A glutamine on an exposed helix marks the middle of the site considered here on methylated-DNA--protein-cysteine methyltransferase, a DNA repair protein. Nonpolar side chains lie beside it, and a stretch near the C-terminus offers a mixture of acidic and hydrophobic ones. The binder is a nanobody (VHH) of 125 residues. All structures and effects on binding come from computation, with nothing measured.

Target sequence: MSTLHYDTFPSPIGALTVAADTTGVRHILFAQNRHDAPGRALWQHGPDAPLVQAAREQLLDYLYGGRRSFDLPLAPAGTPFQLQVWQTLARIPFGETWSYAQLAQAVGRPAASRAVGAANGRNPLPIVLPCHRVIGASGALTGFGGGLPTKQALLQLEGWSPQASARRVAAVVGEDLFAR

Starting nanobody sequence: QVQLVESGGGSVQAGGSLRLSCAASGNTFGLLSMGWFRQGPGKEREGVASIGARSGRTYYTDSVKGRFTISQDNAKNTIYLQMNSLKPEDTAMYFCAGKFLVLDPRNPGEPYRYWGRGTQVTVSS

This is the structural model for those sequences.
Amino acid sequence: MSTLHYDTFPSPIGALTVAADTTGVRHILFAQNRHDAPGRALWQHGPDAPLVQAAREQLLDYLYGGRRSFDLPLAPAGTPFQLQVWQTLARIPFGETWSYAQLAQAVGRPAASRAVGAANGRNPLPIVLPCHRVIGASGALTGFGGGLPTKQALLQLEGWSPQASARRVAAVVGEDLFAR
Amino acid sequence: QVQLVESGGGSVQAGGSLRLSCAASGNTFGLLSMGWFRQGPGKEREGVASIGARSGRTYYTDSVKGRFTISQDNAKNTIYLQMNSLKPEDTAMYFCAGKFLVLDPRNPGEPYRYWGRGTQVTVSS
Repeated sequence: MSTLHYDTFPSPIGALTVAADTTGVRHILFAQNRHDAPGRALWQHGPDAPLVQAAREQLLDYLYGGRRSFDLPLAPAGTPFQLQVWQTLARIPFGETWSYAQLAQAVGRPAASRAVGAANGRNPLPIVLPCHRVIGASGALTGFGGGLPTKQALLQLEGWSPQASARRVAAVVGEDLFAR
Repeated sequence: QVQLVESGGGSVQAGGSLRLSCAASGNTFGLLSMGWFRQGPGKEREGVASIGARSGRTYYTDSVKGRFTISQDNAKNTIYLQMNSLKPEDTAMYFCAGKFLVLDPRNPGEPYRYWGRGTQVTVSS
């Protein structure tokens, strides 16, 4: 809707691109991506746009080990189902992983692991919405929009190893307004 | 970047009914639930009712169970509070609030990040 501003910058995992408007961050892209970012040709270079600057700073802090969580307004576009899956990803803590079945359970669609996996792979905001923390039940990394080496690097930054992934328990989404 | 706008307040006799509405606009991606708080004269603000944005699961404070019903229209990002069998002790300023996803547990901020301006409900005996 509004014009997106972007910046492309070097990082420990290659060049990253962030795109945002005044509403929120809309895209995070790796140097190579499996899925297109719609309308990318229309984005304006704007490294000083406030949300572009904030996203760049936080992503670099995370990649250099200086932060484990993010404080950014996010405005991804997608179907209602995709948005539900992407929102649920935010509940997977740093250093933990869920299986695709656990993600489907947390979404409230336990029979829909394949559809959840497809939505996970279409995540427009990787890293911040942590699709890299979703792995196969056996610990297999299976797929990632930025490639499996990048997924492995992100998991290793977070202290994950193949042995550690077997110990995770699905998180519960807290929708009770009055609960802490 | 989220606005909450309440409507439907007013004056009513004890035993009467009112229906409050709250519409959310702006960036609602991280919205987990919406609900109602109230503050009566000389009292602390208290929770009344809430509804999960995706699940539709409802929660009520004990004093309104059986009398108040919260509902939602997902297409309009709007919640409603049907208030039946109103009592003078229900007199309060009613505020709509939204609970949002927190991405930074070290600095979580206020869990009810956005609030409406409130709508007055007055129940006379």

Numbering runs sequentially along each chain, without an antibody scheme. At the start, the nanobody's CDR1 lies against the target's glutamine, Q87, and its nonpolar neighbors. CDR2 and part of the framework meet target residues E175 to F178, while CDR3 reaches both that stretch and the loop bearing S69 and F70. Each variant is made from, and compared with, the best design so far. Substitutions always refer to the nanobody.

## S50I

S50I has an unfavorable predicted effect on binding. The small CDR2 serine rests against the target's L177 and F178, and with isoleucine no reliable binding arrangement emerges. A nonpolar side chain might seem to suit these partners, but the branched isoleucine probably needs more room than they leave. Serine stays.

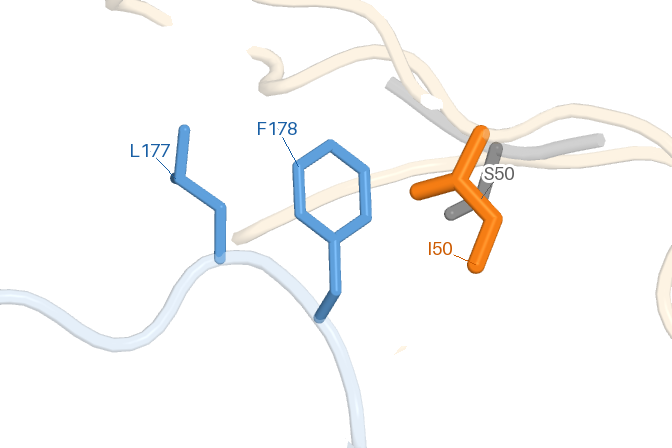
S50I beside target L177 and F178, with the old side chain gray, the new one orange and target residues blue. Here and below, any dashes link polar atoms that lie close in one sampled model; the text counts only contacts that most of the models share.

## F29S and Y112I

Modelling F29S with Y112I suggests poorer binding. F29 in CDR1 fits against the target's L74, P76, L83, W86, Q87 and L129, whereas Y112 in CDR3 has no consistent partner at this stage. The variant cannot be placed with confidence. Losing the well-surrounded phenylalanine is a plausible cause, but the pair does not separate the two effects. Neither substitution is kept.

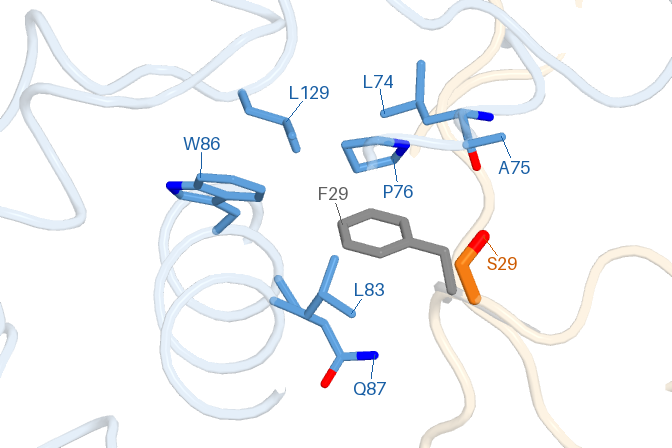
F29S, overlaid on the earlier complex, among target L74, P76, L83, W86, Q87 and L129.

## L103F

The predicted grip of the L103F variant loosens. L103 in CDR3 nestles against the target's F70 and L74, while the phenylalanine version has no dependable pose. Both side chains are hydrophobic, so the difficulty is presumably the size or shape of the rigid ring. Leucine is retained.

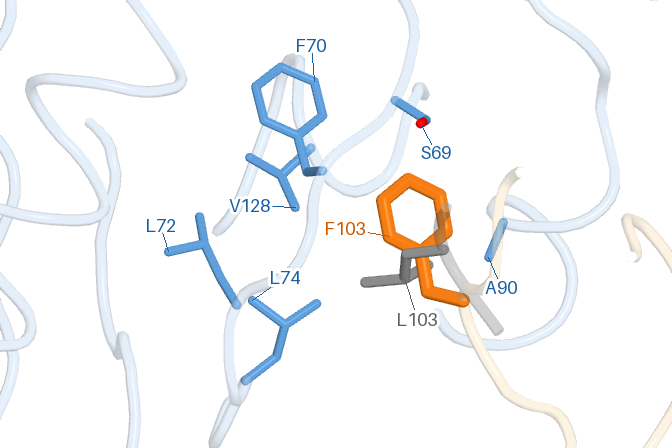
L103F near target F70, L72, L74 and V128.

## Y59W and V102S

Y59W with V102S has a favorable computed effect. In CDR2, Y59 lies against the target's D176 and F178, and the broader tryptophan adds E175. In CDR3, V102 has no regular contact, and serine only grazes the target's A90. Wider aromatic coverage may help, as may replacing a nonpolar side chain with a polar one, but neither can be credited alone. Both enter the best design so far.

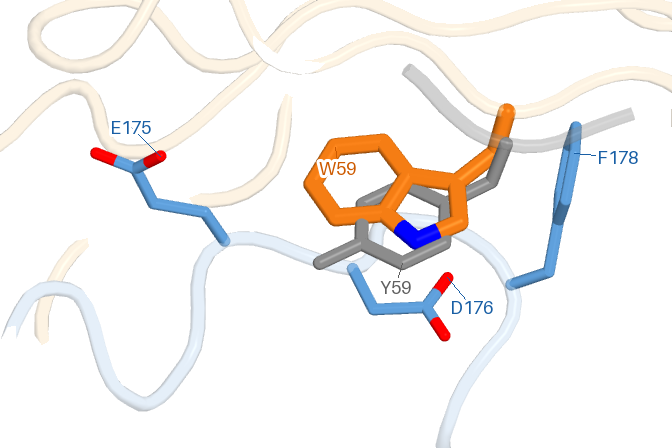
Y59W beside target E175, D176 and F178.

## G30S

Modelling G30S suggests better binding. Glycine and serine at this CDR1 position both merely brush the target's Q87, but contacts change elsewhere. The backbones of nanobody F29 and L31 regain hydrogen bonds to Q87, and nanobody R106 forms one to the backbone of target F94, while N27 loses contact with target A75. Serine allows fewer backbone conformations than glycine and may therefore steady the loop. G30S is carried forward.

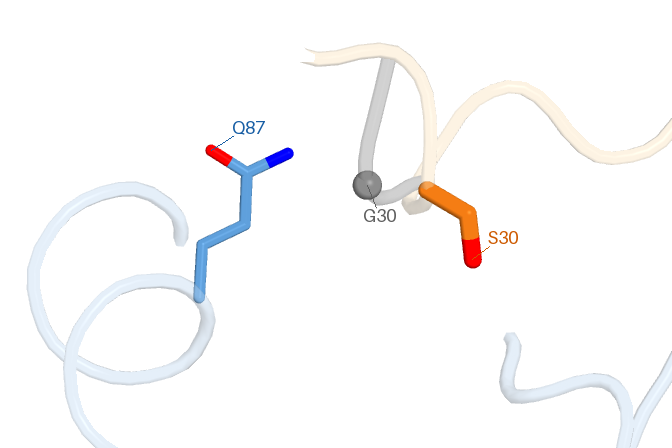
G30S next to target Q87.

## L31A

The modelled grip of the L31A variant loosens sharply, and its position on the target becomes uncertain. L31 in CDR1 hydrogen-bonds to the target's Q87 through its backbone, which alanine could also do, so the contacts do not explain the result. The leucine side chain may support the shape of the loop, and it stays.

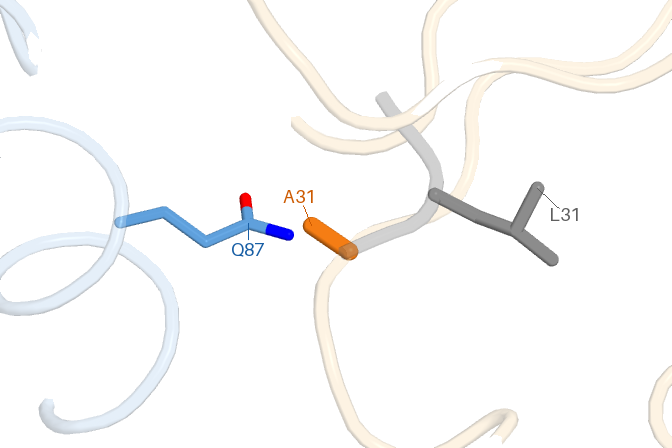
L31A, overlaid on the earlier complex, near target Q87.

## N27D

N27D has a strongly unfavorable predicted effect. N27 in CDR1 touches the target's T23 and hydrogen-bonds to the backbones of T23 and L74. With aspartate, no convincing complex forms in the model. Although similar in size, aspartate is charged and lacks the amide hydrogen donor, which would make it a poor partner for backbone carbonyls. Asparagine remains.

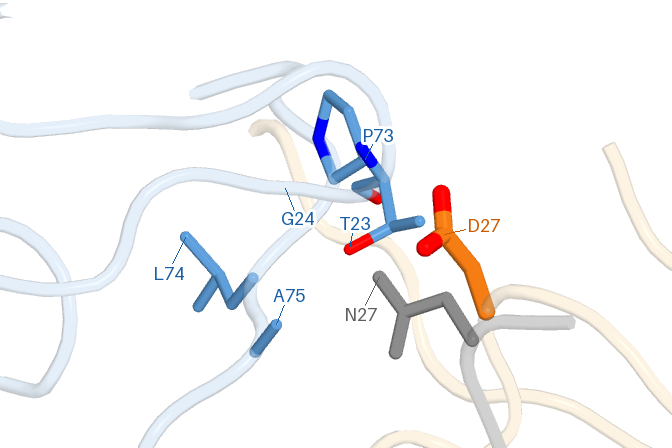
N27D, overlaid on the earlier complex, near target T23, P73, L74 and A75.

## F29L

Modelling F29L suggests much poorer binding. In the best design so far, F29 contacts the target's L74, P76, L83, Q87 and L129, but the leucine variant finds no secure placement. Hydrophobicity alone seems insufficient here, and the large, flat ring is probably needed to fill the space. The substitution is dropped.

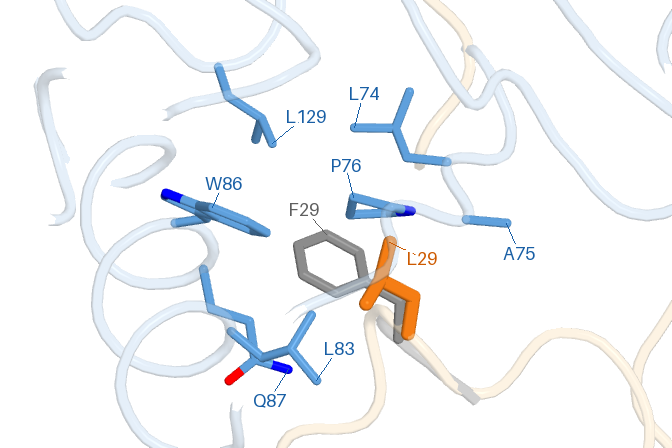
F29L, overlaid on the earlier complex, among target L74, P76, L83, W86, Q87 and L129.

## K99H

The computed grip of the K99H variant weakens greatly. K99 in CDR3 lies along the target's L177 and hydrogen-bonds to the backbones of G174 and D176. Histidine leaves the pose unresolved. Being shorter, stiffer and mostly uncharged, it probably cannot match lysine's reach into this acidic stretch. Lysine is kept.

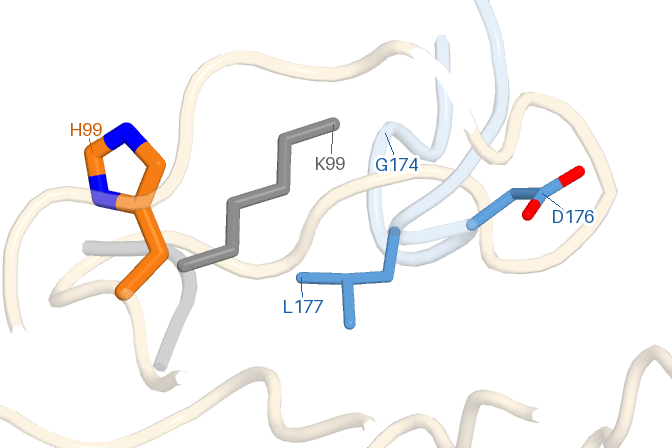
K99H, overlaid on the earlier complex, near target G174, D176 and L177.

## F29L and S33W

F29L with S33W is predicted to be highly unfavorable, with no reliable pose. Besides removing the ring at position 29, it replaces a CDR1 serine that touches the target's E175 and hydrogen-bonds to its backbone. Tryptophan could crowd that spot, but F29L alone already causes a large predicted loss, so little can be concluded about S33W. Both are set aside.

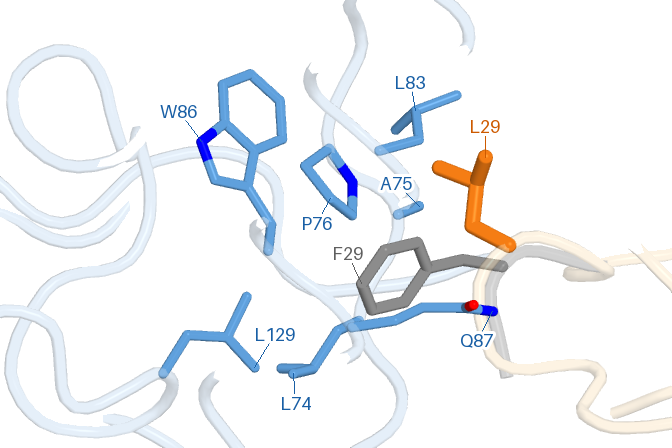
F29L from the paired variant, overlaid on the earlier complex, among target L74, P76, L83, W86, Q87 and L129.

## R57Y

Modelling R57Y points to far weaker binding. R57 in CDR2 only skims the target's E175, and tyrosine has no lasting contact. Nanobody A97 gains a contact with target L177, but L31 loses its hydrogen bond to target Q87, and W59 and L103 part from target D176 and F70, respectively. Removing a positive charge near the acidic stretch may shift the whole interface. Arginine stays.

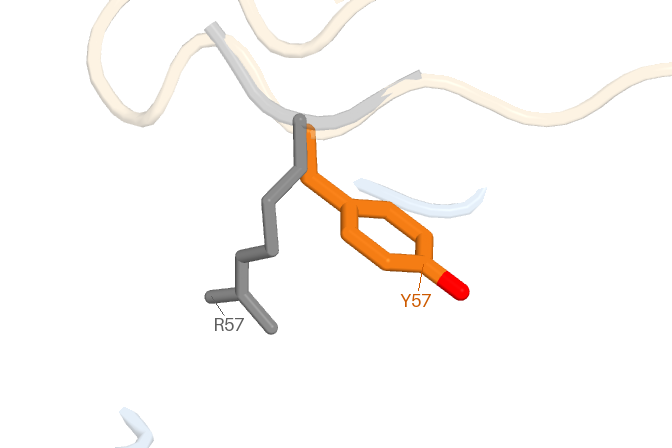
R57Y, with the earlier nanobody overlaid on the new pose and no target residue close enough to draw.

## D104Y

The predicted grip of the D104Y variant slackens markedly. D104 in CDR3 sits against the target's S69 and hydrogen-bonds to it, whereas the tyrosine variant has no clear docking position. A short carboxylate suits a serine hydroxyl, and the bulky ring probably cannot reproduce that geometry. The substitution is discarded.

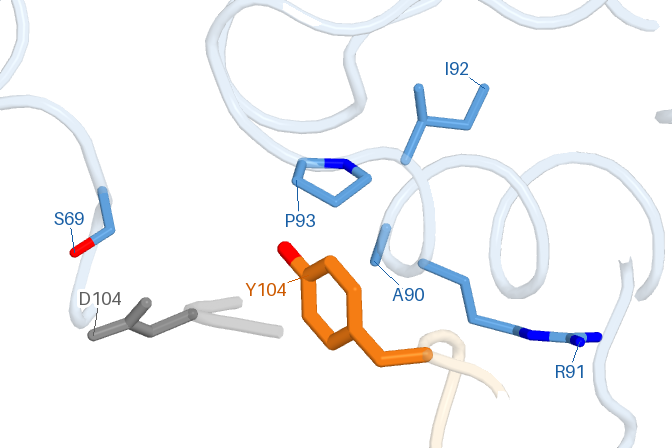
D104Y, overlaid on the earlier complex, near target S69, R91 and P93.

## Y112I

Y112I on its own has a very unfavorable computed effect. In the best design so far, Y112 touches the target's L177 and hydrogen-bonds to its backbone, while isoleucine keeps no regular contact. New backbone hydrogen bonds link nanobody S30 to target Q87, and nanobody A53 and R54 to target E175. However, N27 loses its bond to target T23, and F29 and R54 separate from target L83 and Q84, respectively. The shorter side chain apparently lets the interface rearrange, and is not kept.

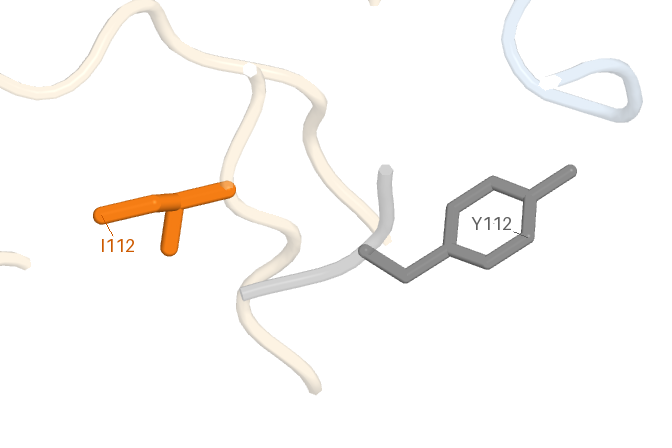
Y112I, with the earlier nanobody overlaid on the new pose and no target residue close enough to draw.

## Y112F

Modelling Y112F suggests essentially unchanged binding. Phenylalanine gives up tyrosine's contacts with the target's L177 and settles against F178. Nanobody W59 loses touch with target D176, and K99 loses its bond to target G174. Set beside isoleucine, this implies that the ring matters more than the hydroxyl. With no clear gain, tyrosine stays.

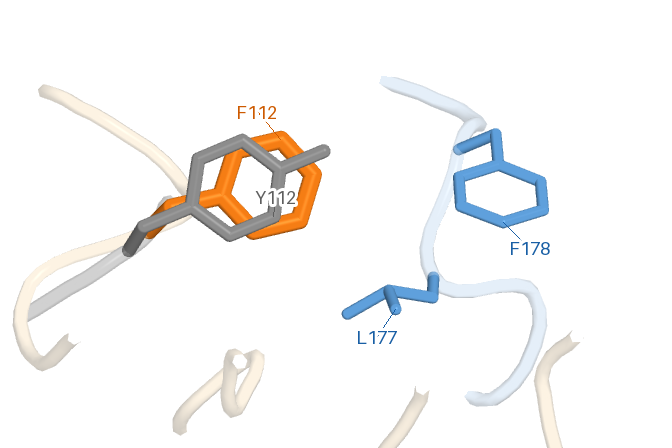
Y112F beside target L177 and F178.

## Y112D

The modelled grip of the Y112D variant loosens severely, leaving no trustworthy pose. Aspartate removes the ring that meets the target's L177 and brings negative charge toward an already acidic stretch. The result fits an aromatic preference at this position, and tyrosine is retained.

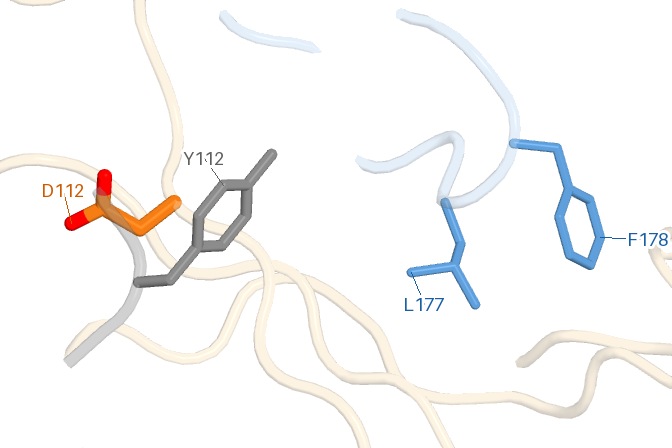
Y112D beside target L177 and F178.

## L103P and Y112D

L103P with Y112D is strongly unfavorable in the prediction, and the complex is poorly defined. Proline replaces the leucine that meets the target's F70 and L74, and it could also distort CDR3. Since Y112D alone produces a large predicted loss, the contribution of proline remains unknown. Neither is carried forward.

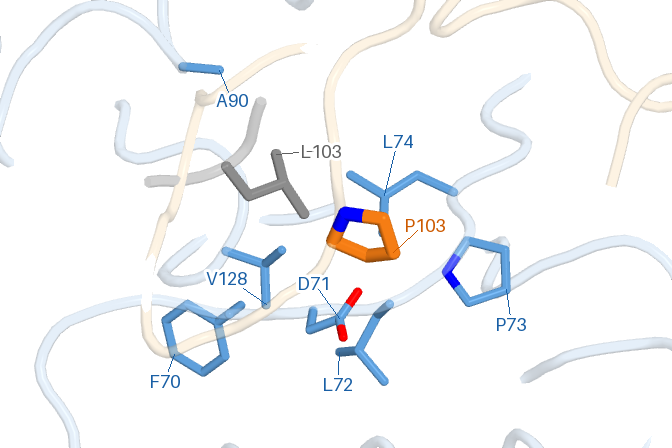
L103P, overlaid on the earlier complex, near target F70, L72, L74 and V128.

## F29S

Modelling F29S alone suggests far poorer binding, again without a dependable pose. A small polar serine cannot cover the target's L74, P76, L83 and L129 as phenylalanine does. Together with F29L, this supports a need for a large nonpolar ring, so F29 stays.

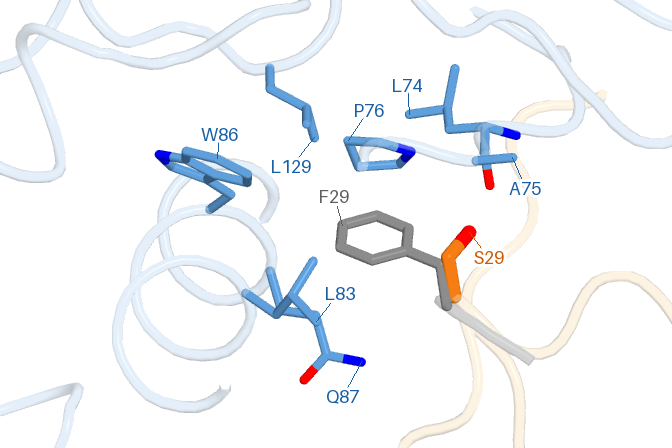
F29S, overlaid on the earlier complex, among target L74, P76, L83, W86, Q87 and L129.

## S33G

The predicted grip of the S33G variant tightens. Serine touches the target's E175 and hydrogen-bonds to its backbone, while glycine only brushes L177. Nanobody F37 and W59 also lose contacts with target L177 and D176, respectively. These losses do not explain the gain, though glycine may give the target's C-terminal stretch room to settle. S33G is kept.

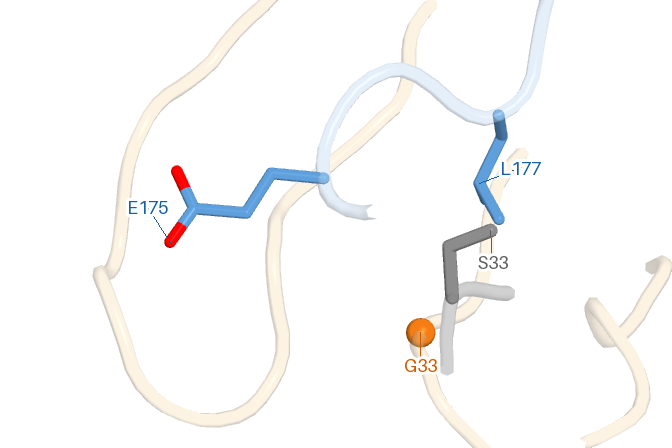
S33G near target E175 and L177.

## What the target asks of a binder

The best design overall combines G30S, S33G, Y59W and V102S. It is predicted to bind far better than the starting nanobody, with a confidently modelled interface.

Final nanobody sequence: QVQLVESGGGSVQAGGSLRLSCAASGNTFSLLGMGWFRQGPGKEREGVASIGARSGRTWYTDSVKGRFTISQDNAKNTIYLQMNSLKPEDTAMYFCAGKFLSLDPRNPGEPYRYWGRGTQVTVSS

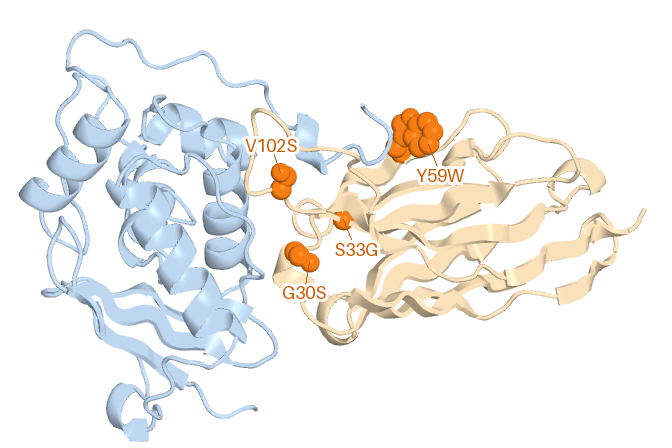
The whole final complex, with the target pale blue, the nanobody pale orange and side chains that differ from the start as orange spheres.

The predictions favor a CDR1 that places phenylalanine at position 29 among the target's L74, P76, L83, W86 and L129, and offers backbone hydrogen bonds to Q87. Around that ring they favor a neutral amide at 27, serine over glycine at 30, and leucine over alanine at 31.

Facing target E175 to F178, they favor small residues at nanobody positions 33 and 50, an aromatic ring at 112, and long basic side chains at 57 and 99. In the final model, R57 forms a salt bridge with target E175, and K99 lies against L177. Tryptophan at 59 covers target F178, although its benefit is seen only together with V102S.

At the other end of the site, the preferred CDR3 sets L103 against target F70 and L74, and D104 against target S69. Nanobody R106 adds a salt bridge to target E96, though no variant tests it.

The predictions argue against extra bulk at 50, 103 or 104, against acidic replacements at 27 or 112, and against giving up the rings at 29 and 112 or the positive charges at 57 and 99.